Fitting a minibinder to a JAB domain

At the end of a helix on our target sat an asparagine, with a patch of acidic side chains to one side and a stretch of leucines, valines and arginines to the other. The target was a JAB domain-containing protein from Pseudomonadota, possibly one domain of a longer chain, and its partner was a 92-residue helical minibinder. Nothing here was measured: every structure and every effect on binding is a prediction.

The target sequence was: MSEVTISDLASRYEHDLAAPERCGFVLPDGSVVEVQNICHEPADGFDIAAEDLLKYEDNAIASWHTHTGTDCNLTRDDLASFLNYPHLHHYIVGSDGVACYAVEQGRVVRAATYSSSRHAEEHPLRAD

The binder started as: MKRILEFSEEEQKEQERYRKESIKYLKKALDILENESDEEYFDALIELMDEYADFIASMGGILGVVIELAEKYSKEEAKKFLRKKLERIEAQ

The two are predicted to dock like this:
């Protein structure tokens, strides 16, 4: 369930949002897997090695990543990336909680949020 | 109960542009893998990446993964990955 996944990710990572960004997958049994962030600038983004994508992407139900010291809203790079992985839900862990995004009819939508310090509100995509 | 938030009409149009360009770009990459010689396809992929440099910066690195698969595993593994990627994207 996405609520259990949100709670698990929040408990694991919400208190440790220092650089680098961390990333991984959620498997069908609900387990959270972390993989190495191989981005050249890992404080401001993440990349996953082809080996880890081959190992996990086809069997995973979701991806997740953290934002370094900022909220769980989408960046433009996140938006573009999620559109290319439309079979997965996507979780972002930020300073204000965890959000779950999905791709529906070729568009990214926010499916759920969990706020650690603020109420979830109707928010448009914020420019980075 | 949480509601799914909709993006603005302008943001939705931008997402549609990204999706269309992504499909176009990935199809060009697949065409290179299917039709260029074993000696030339890698350079052609690099040239494609340079052509779409600004767009690639916003895509999260799929062409980089394709190149890594071709280099470290095989041309066939890169084709397999790319066909599956396109299939999923186009199903939306």

That asparagine was the target's Asn84, and the binder's first, third and fourth helices all met around it. Each mutant was built on the working design, meaning the best one so far, and compared with it.

We began by changing the binder's phenylalanine 7 to isoleucine, and binding was expected to decrease. From a loop ahead of the first helix, the ring had lain against the target's Leu74, Val108 and Leu125. Isoleucine only grazed Arg107 and Val108. Both residues are hydrophobic, but the shorter, branched one probably could not cover that surface. Phenylalanine stayed.

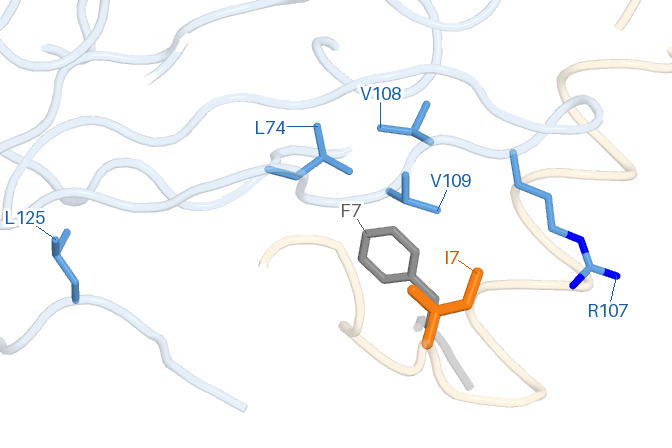
Phenylalanine 7 to isoleucine near Leu74, Val108 and Leu125, with the old side chain in gray, the new one in orange and the target's residues in blue. Each close-up shows one of several predicted models, with close polar atoms joined by dashes; the description keeps to bonds found in a majority of the models.

The next mutant combined lysine 2 to arginine, isoleucine 4 to glutamate and glycine 61 to glutamine. Its predicted recognition of the target was better. Positions 2 and 4, in the opening loop, only brushed the target near Arg110 and Ala111, before and after. In the third helix, Gly61 had made no lasting contact, whereas glutamine rested against the target's Asp47 and hydrogen-bonded to it. That was a plausible source of the gain, though no swap was tested alone. All three entered the working design.

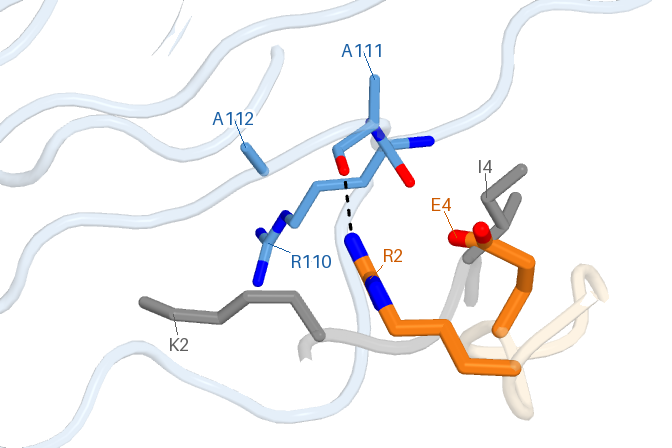
Lysine 2 to arginine and isoleucine 4 to glutamate near the target's Arg110, Ala111 and Ala112, with the old binder laid onto the new pose.

We then assessed glutamine 15 to asparagine, and the binder was predicted to underperform the working design. From the first helix, glutamine had touched the target's Leu79 and hydrogen-bonded to the backbone of Val108. Asparagine, the same amide on a stalk one carbon shorter, touched Leu79 and Arg107 but lost the bond. Reach seemed to matter, and we kept glutamine.

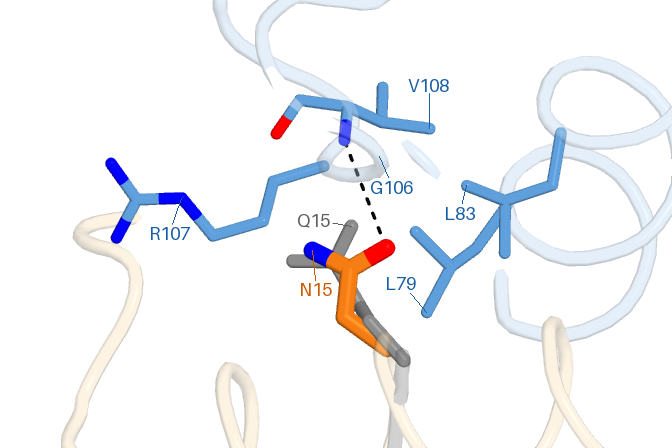
Glutamine 15 to asparagine among the target's Leu79, Arg107 and Val108.

Versus the working design, arginine 3 to asparagine was predicted to bind better. This loop arginine had held no stable contact, and asparagine merely skimmed the target's Arg110 and Ala111. Farther off, the binder's Glu68 picked up a hydrogen bond to the backbone of the target's Ala50. Removing a positive charge near Arg110 may have helped, but the local contacts explained little. Asn3 was carried forward.

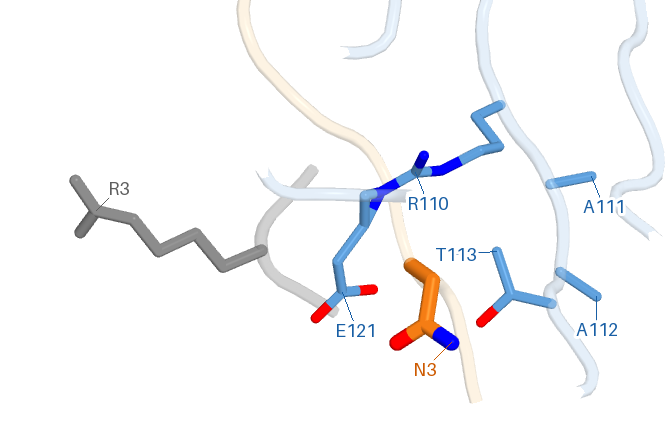
Arginine 3 to asparagine beside the target's Arg110 and Ala111, with the old binder laid onto the new pose.

Together, glutamine 12 to glutamate, leucine 69 to methionine and lysine 85 to glutamine made predicted binding much weaker. In the first helix, Glu12 turned a hydrogen bond with the target's Arg107 into a salt bridge. In the third, Met69 lay against the target's Ala50 and Leu54, as leucine had. In the fourth, Gln85 kept lysine's hydrogen bond to the backbone of the target's Asn84 but gave up its salt bridge with Glu57. The whole binder shifted, and we dropped this mutant.

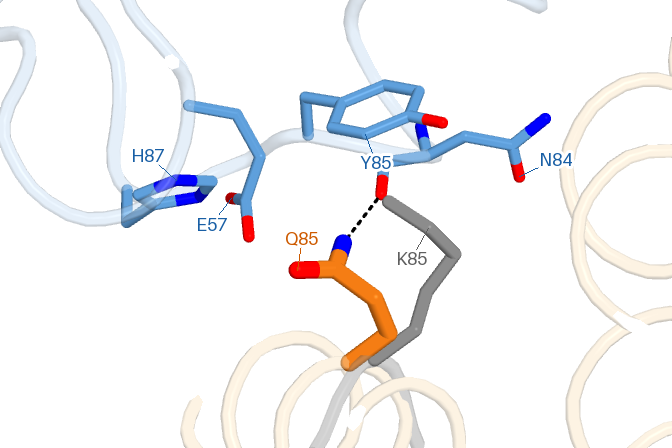
Lysine 85 to glutamine beside the target's Glu57, Asn84 and Tyr85.

With lysine 85 to glutamine alone, modelled binding suffered badly. Again the bond to the target's Asn84 survived, the salt bridge with Glu57 vanished and the binder shifted, drawing its Phe7 and Glu11 away from the target's Leu125. So this swap was enough for a large loss. Lysine's charged tip can serve a carboxylate and a backbone carbonyl at once, and a neutral amide apparently could not hold that arrangement. Lysine remained.

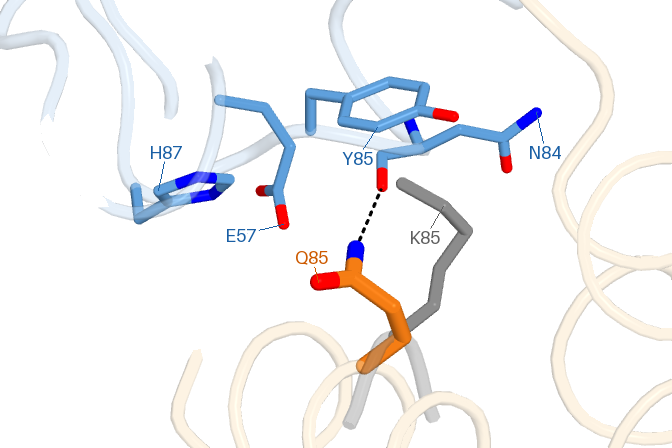
Lysine 85 to glutamine, with the target's Glu57, Asn84, Tyr85 and His87.

Once glutamine 12 to glutamate was combined with methionine 59 to glycine and isoleucine 62 to leucine, binding was expected to increase. Glu12 again formed its salt bridge with the target's Arg107. In the third helix, Gly59 gave up methionine's contact with the target's Ala80, and Leu62 stayed against Asn84 while leaving Tyr85. Nearby, the binder's Ala57 and Ser58 gained hydrogen bonds from their backbones to the target's Asp77. Perhaps losing bulk let the start of the helix settle closer, but the credit belonged to the set. This became the working design.

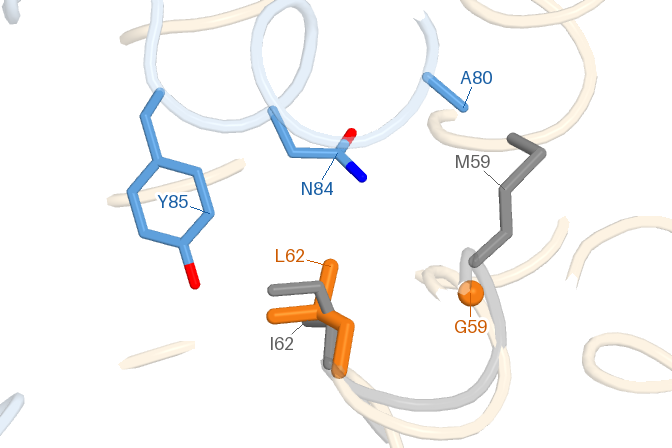
Isoleucine 62 to leucine and methionine 59 to glycine near the target's Ala80, Asn84 and Tyr85.

In the mutant with glutamate 12 to serine, tyrosine 73 to phenylalanine and lysine 85 to histidine, predicted recognition was far poorer. Serine lost the salt bridge and hardly reached the target's Arg107. The ring at 73, in the third helix, moved from the target's Leu54 to Glu51. Histidine, shorter than lysine and mostly neutral, hydrogen-bonded to the target's Glu57 but lost both the salt bridge and the bond to Asn84. That fitted a need for positive charge at 85, although the other swaps could have contributed. None was kept.

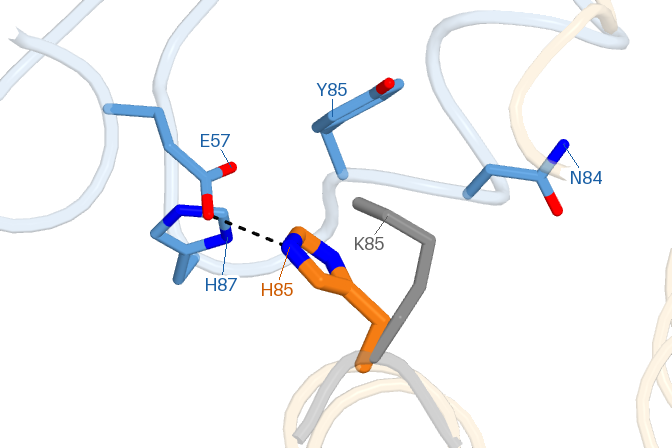
Lysine 85 to histidine beside the target's Glu57, Asn84 and Tyr85.

When we assessed tyrosine 18 to arginine, the binder was predicted to fall far short of the working design. The ring, on the first helix, had covered the target's Leu79 and Ala80. Arginine retained only Ala80, and the binder's Glu14 and Ile56 lost some of their own contacts along that target helix. A flexible, charged chain was probably a poor cover for a nonpolar patch, especially with the target's Arg76 nearby. Tyrosine stayed.

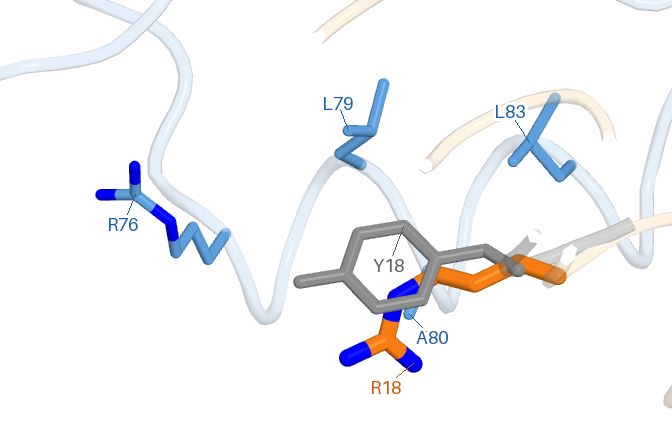
Tyrosine 18 to arginine against the target's Arg76, Leu79, Ala80 and Leu83.

Against the working design, glutamine 15 to asparagine with serine 58 to glycine and glutamine 92 to methionine was predicted to bind far worse. This time Asn15 held the bond to the target's Val108 but let go of Leu79, as though too short to manage both. Gly58 lost serine's contact with the target's Ser81, and the backbone bonds from binder positions 57 and 58 to Asp77 disappeared; glycine may have loosened that helical turn. At the binder's tail, Met92 touched the target's Pro86 and Val103 just as glutamine had. We set all three aside.

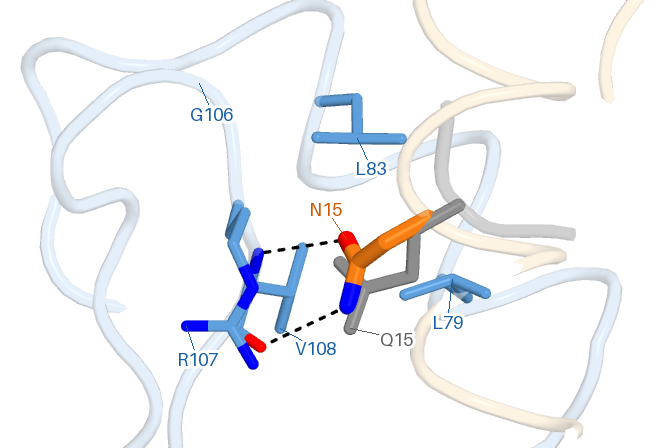
Glutamine 15 to asparagine, with the target's Leu79, Leu83, Arg107 and Val108.

Asparagine 3 to valine made no real difference to computed binding. Where asparagine had only brushed the target, valine formed a backbone-to-backbone hydrogen bond with Arg110. Meanwhile, the binder's Phe7 slipped off the target's Leu74, and its Gln15 sat less snugly against Arg107 and Val108. Gains and losses may have cancelled, and Asn3 remained.

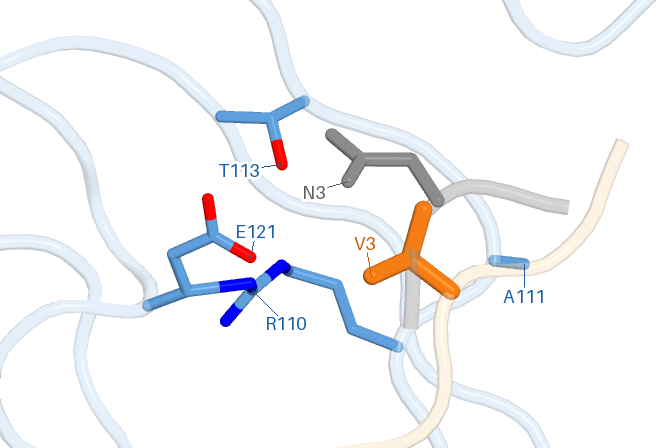
Asparagine 3 to valine next to the target's Arg110 and Ala111.

As for glutamate 14 to arginine, predicted binding was essentially unaffected. This first-helix swap replaced a salt bridge to the target's Arg76 with two positive charges side by side, although the side chains still touched. The contacts did not explain the tolerance; perhaps water screened the pair, so that it had contributed little. We kept glutamate.

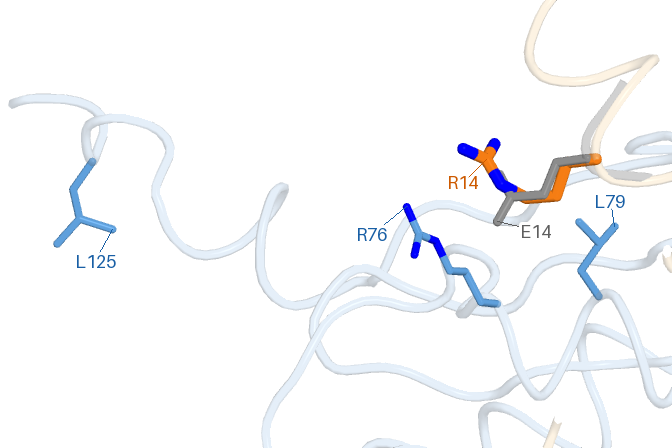
Glutamate 14 to arginine beside the target's Arg76.

With arginine 19 to lysine, leucine 69 to glutamate and arginine 88 to leucine, binding was expected to decrease. Lys19, in the first helix, scarcely reached the target's Gly106, where arginine had rested. Glu69 lost the target's Ala50 and brought a charge up to nonpolar Leu54. In the fourth helix, Arg88 had formed salt bridges with the target's Glu57 and Asp58 while lying against Pro86 and His87; leucine kept only His87. Any of these could have cost something, and the working design stood.

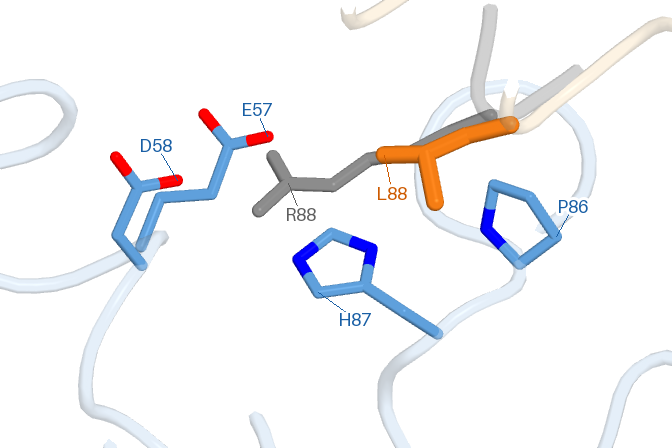
Arginine 88 to leucine among the target's Glu57, Asp58, Pro86 and His87.

In the glutamine 92 to glutamate mutant, modelled recognition was intact. The binder's last residue still lay against the target's Pro86 and Val103, and it added a hydrogen bond to the backbone of Gln105. A bond at a mobile chain end may be worth little, since water competes for it. Glutamine stayed.

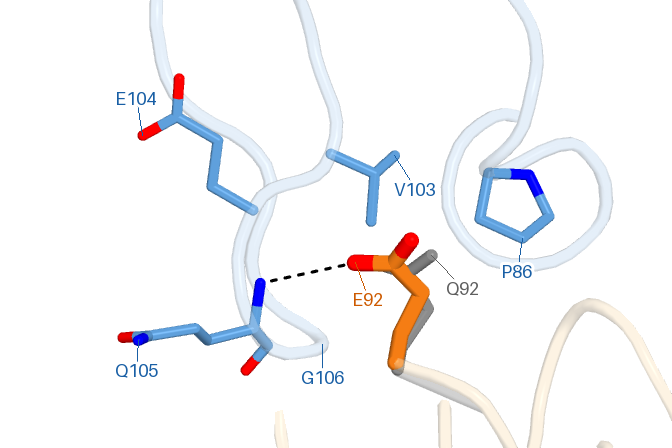
Glutamine 92 to glutamate near the target's Pro86, Val103 and Gln105.

We assessed leucine 5 to tryptophan, and the binder was predicted to perform like the working design. Leucine, in the opening loop, had leaned on the target's Arg110, while the larger ring leaned on Pro124 instead. It seemed to be an even trade of one surface for another, so we retained leucine.

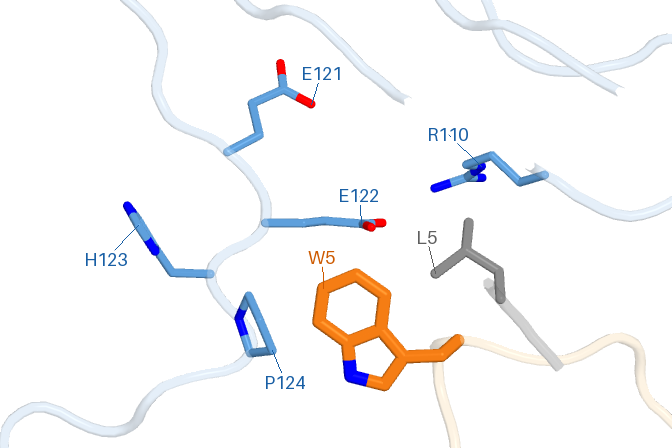
Leucine 5 to tryptophan near the target's Arg110 and Pro124.

Compared with the working design, leucine 5 to asparagine with glutamate 12 to tyrosine and arginine 88 to glutamate was predicted to bind far worse. Asn5 left the target's Arg110 and only grazed Val109. Tyr12 lay against the target's Arg107 without a salt bridge. Glu88 hydrogen-bonded to the target's His87, but placed a negative charge beside Glu57 and Asp58, where arginine had paired with them. Repulsion was a likely contributor, though it was not isolated. We discarded the set.

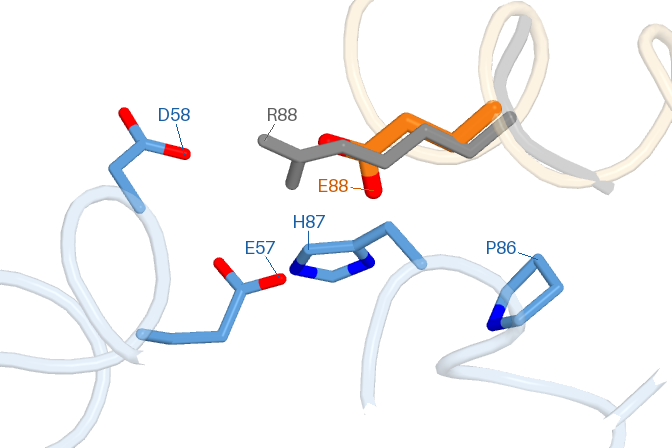
Arginine 88 to glutamate beside the target's Glu57, Asp58 and His87.

Arginine 2 to lysine, glutamine 15 to phenylalanine and serine 58 to alanine together made computed binding much weaker. Position 2 had no lasting contact either way. Phe15 touched the target's Leu79 but lost Arg107 and Val108, having no side-chain group to make the backbone bond. Ala58 exchanged the target's Ser81 for Ala80 and lost its backbone bond to Asp77. Both positions had also changed in an earlier losing mutant, so the blame could not be divided. The working design was unchanged.

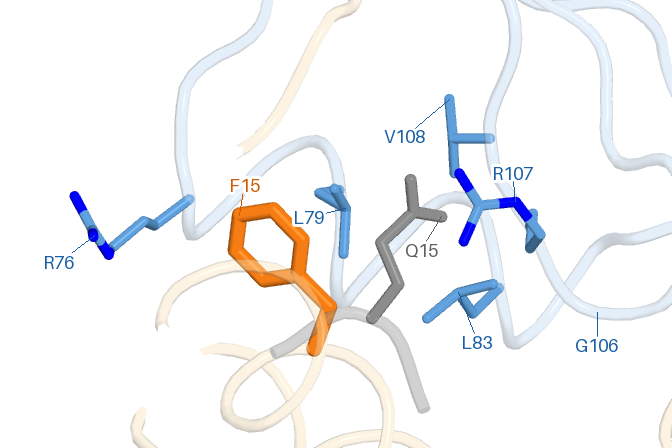
Glutamine 15 to phenylalanine among the target's Leu79, Arg107 and Val108.

The best design overall was therefore the one that emerged when Glu12, Gly59 and Leu62 joined Arg2, Asn3, Glu4 and Gln61. It was predicted to bind far better than the starting design, with a confidently modelled interface.

Its sequence was: MRNELEFSEEEEKEQERYRKESIKYLKKALDILENESDEEYFDALIELMDEYADFIASGGQLLGVVIELAEKYSKEEAKKFLRKKLERIEAQ

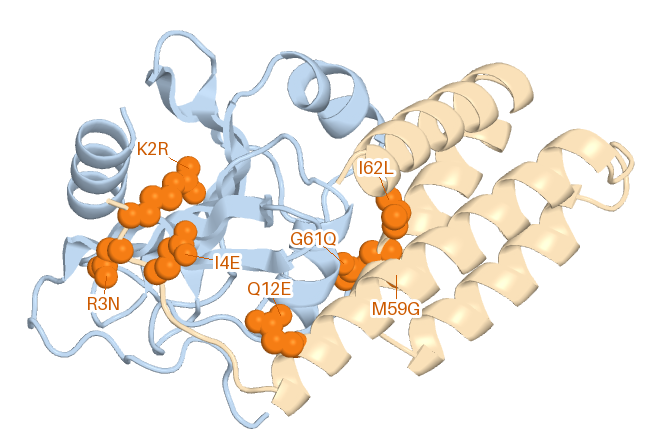
The whole final complex, with the target in pale blue, the binder in pale orange and the side chains that differ from the start as orange spheres.

So what did this target want? The predictions favored a lysine at binder position 85, linking the target's Glu57 to the backbone of Asn84. They favored an aromatic ring at 18 over the target's Leu79 and Ala80, another at 7 against Val108, and a glutamine at 15, long enough to span Leu79 and the Val108 backbone. Those positions had the clearest support, from single swaps.

With less certainty, because the swaps came in groups, the predictions favored arginine at binder position 88 facing the target's Glu57 and Asp58, glutamate at 12 facing Arg107, glutamine at 61 by Asp47 and a nonpolar residue at 69 on Ala50 and Leu54. They also favored serine at 58 and glycine at 59, near where the binder's backbone met the target's Asp77, with leucine at 62 against Asn84. Binder positions 5, 14 and 92 each tolerated a substitute, and position 3 took asparagine or valine in preference to arginine. The things to avoid, by these predictions, were losing the charge at 85, putting a charge at 18, shortening the side chain at 7 or 15, and probably aiming an acid at the target's acidic patch.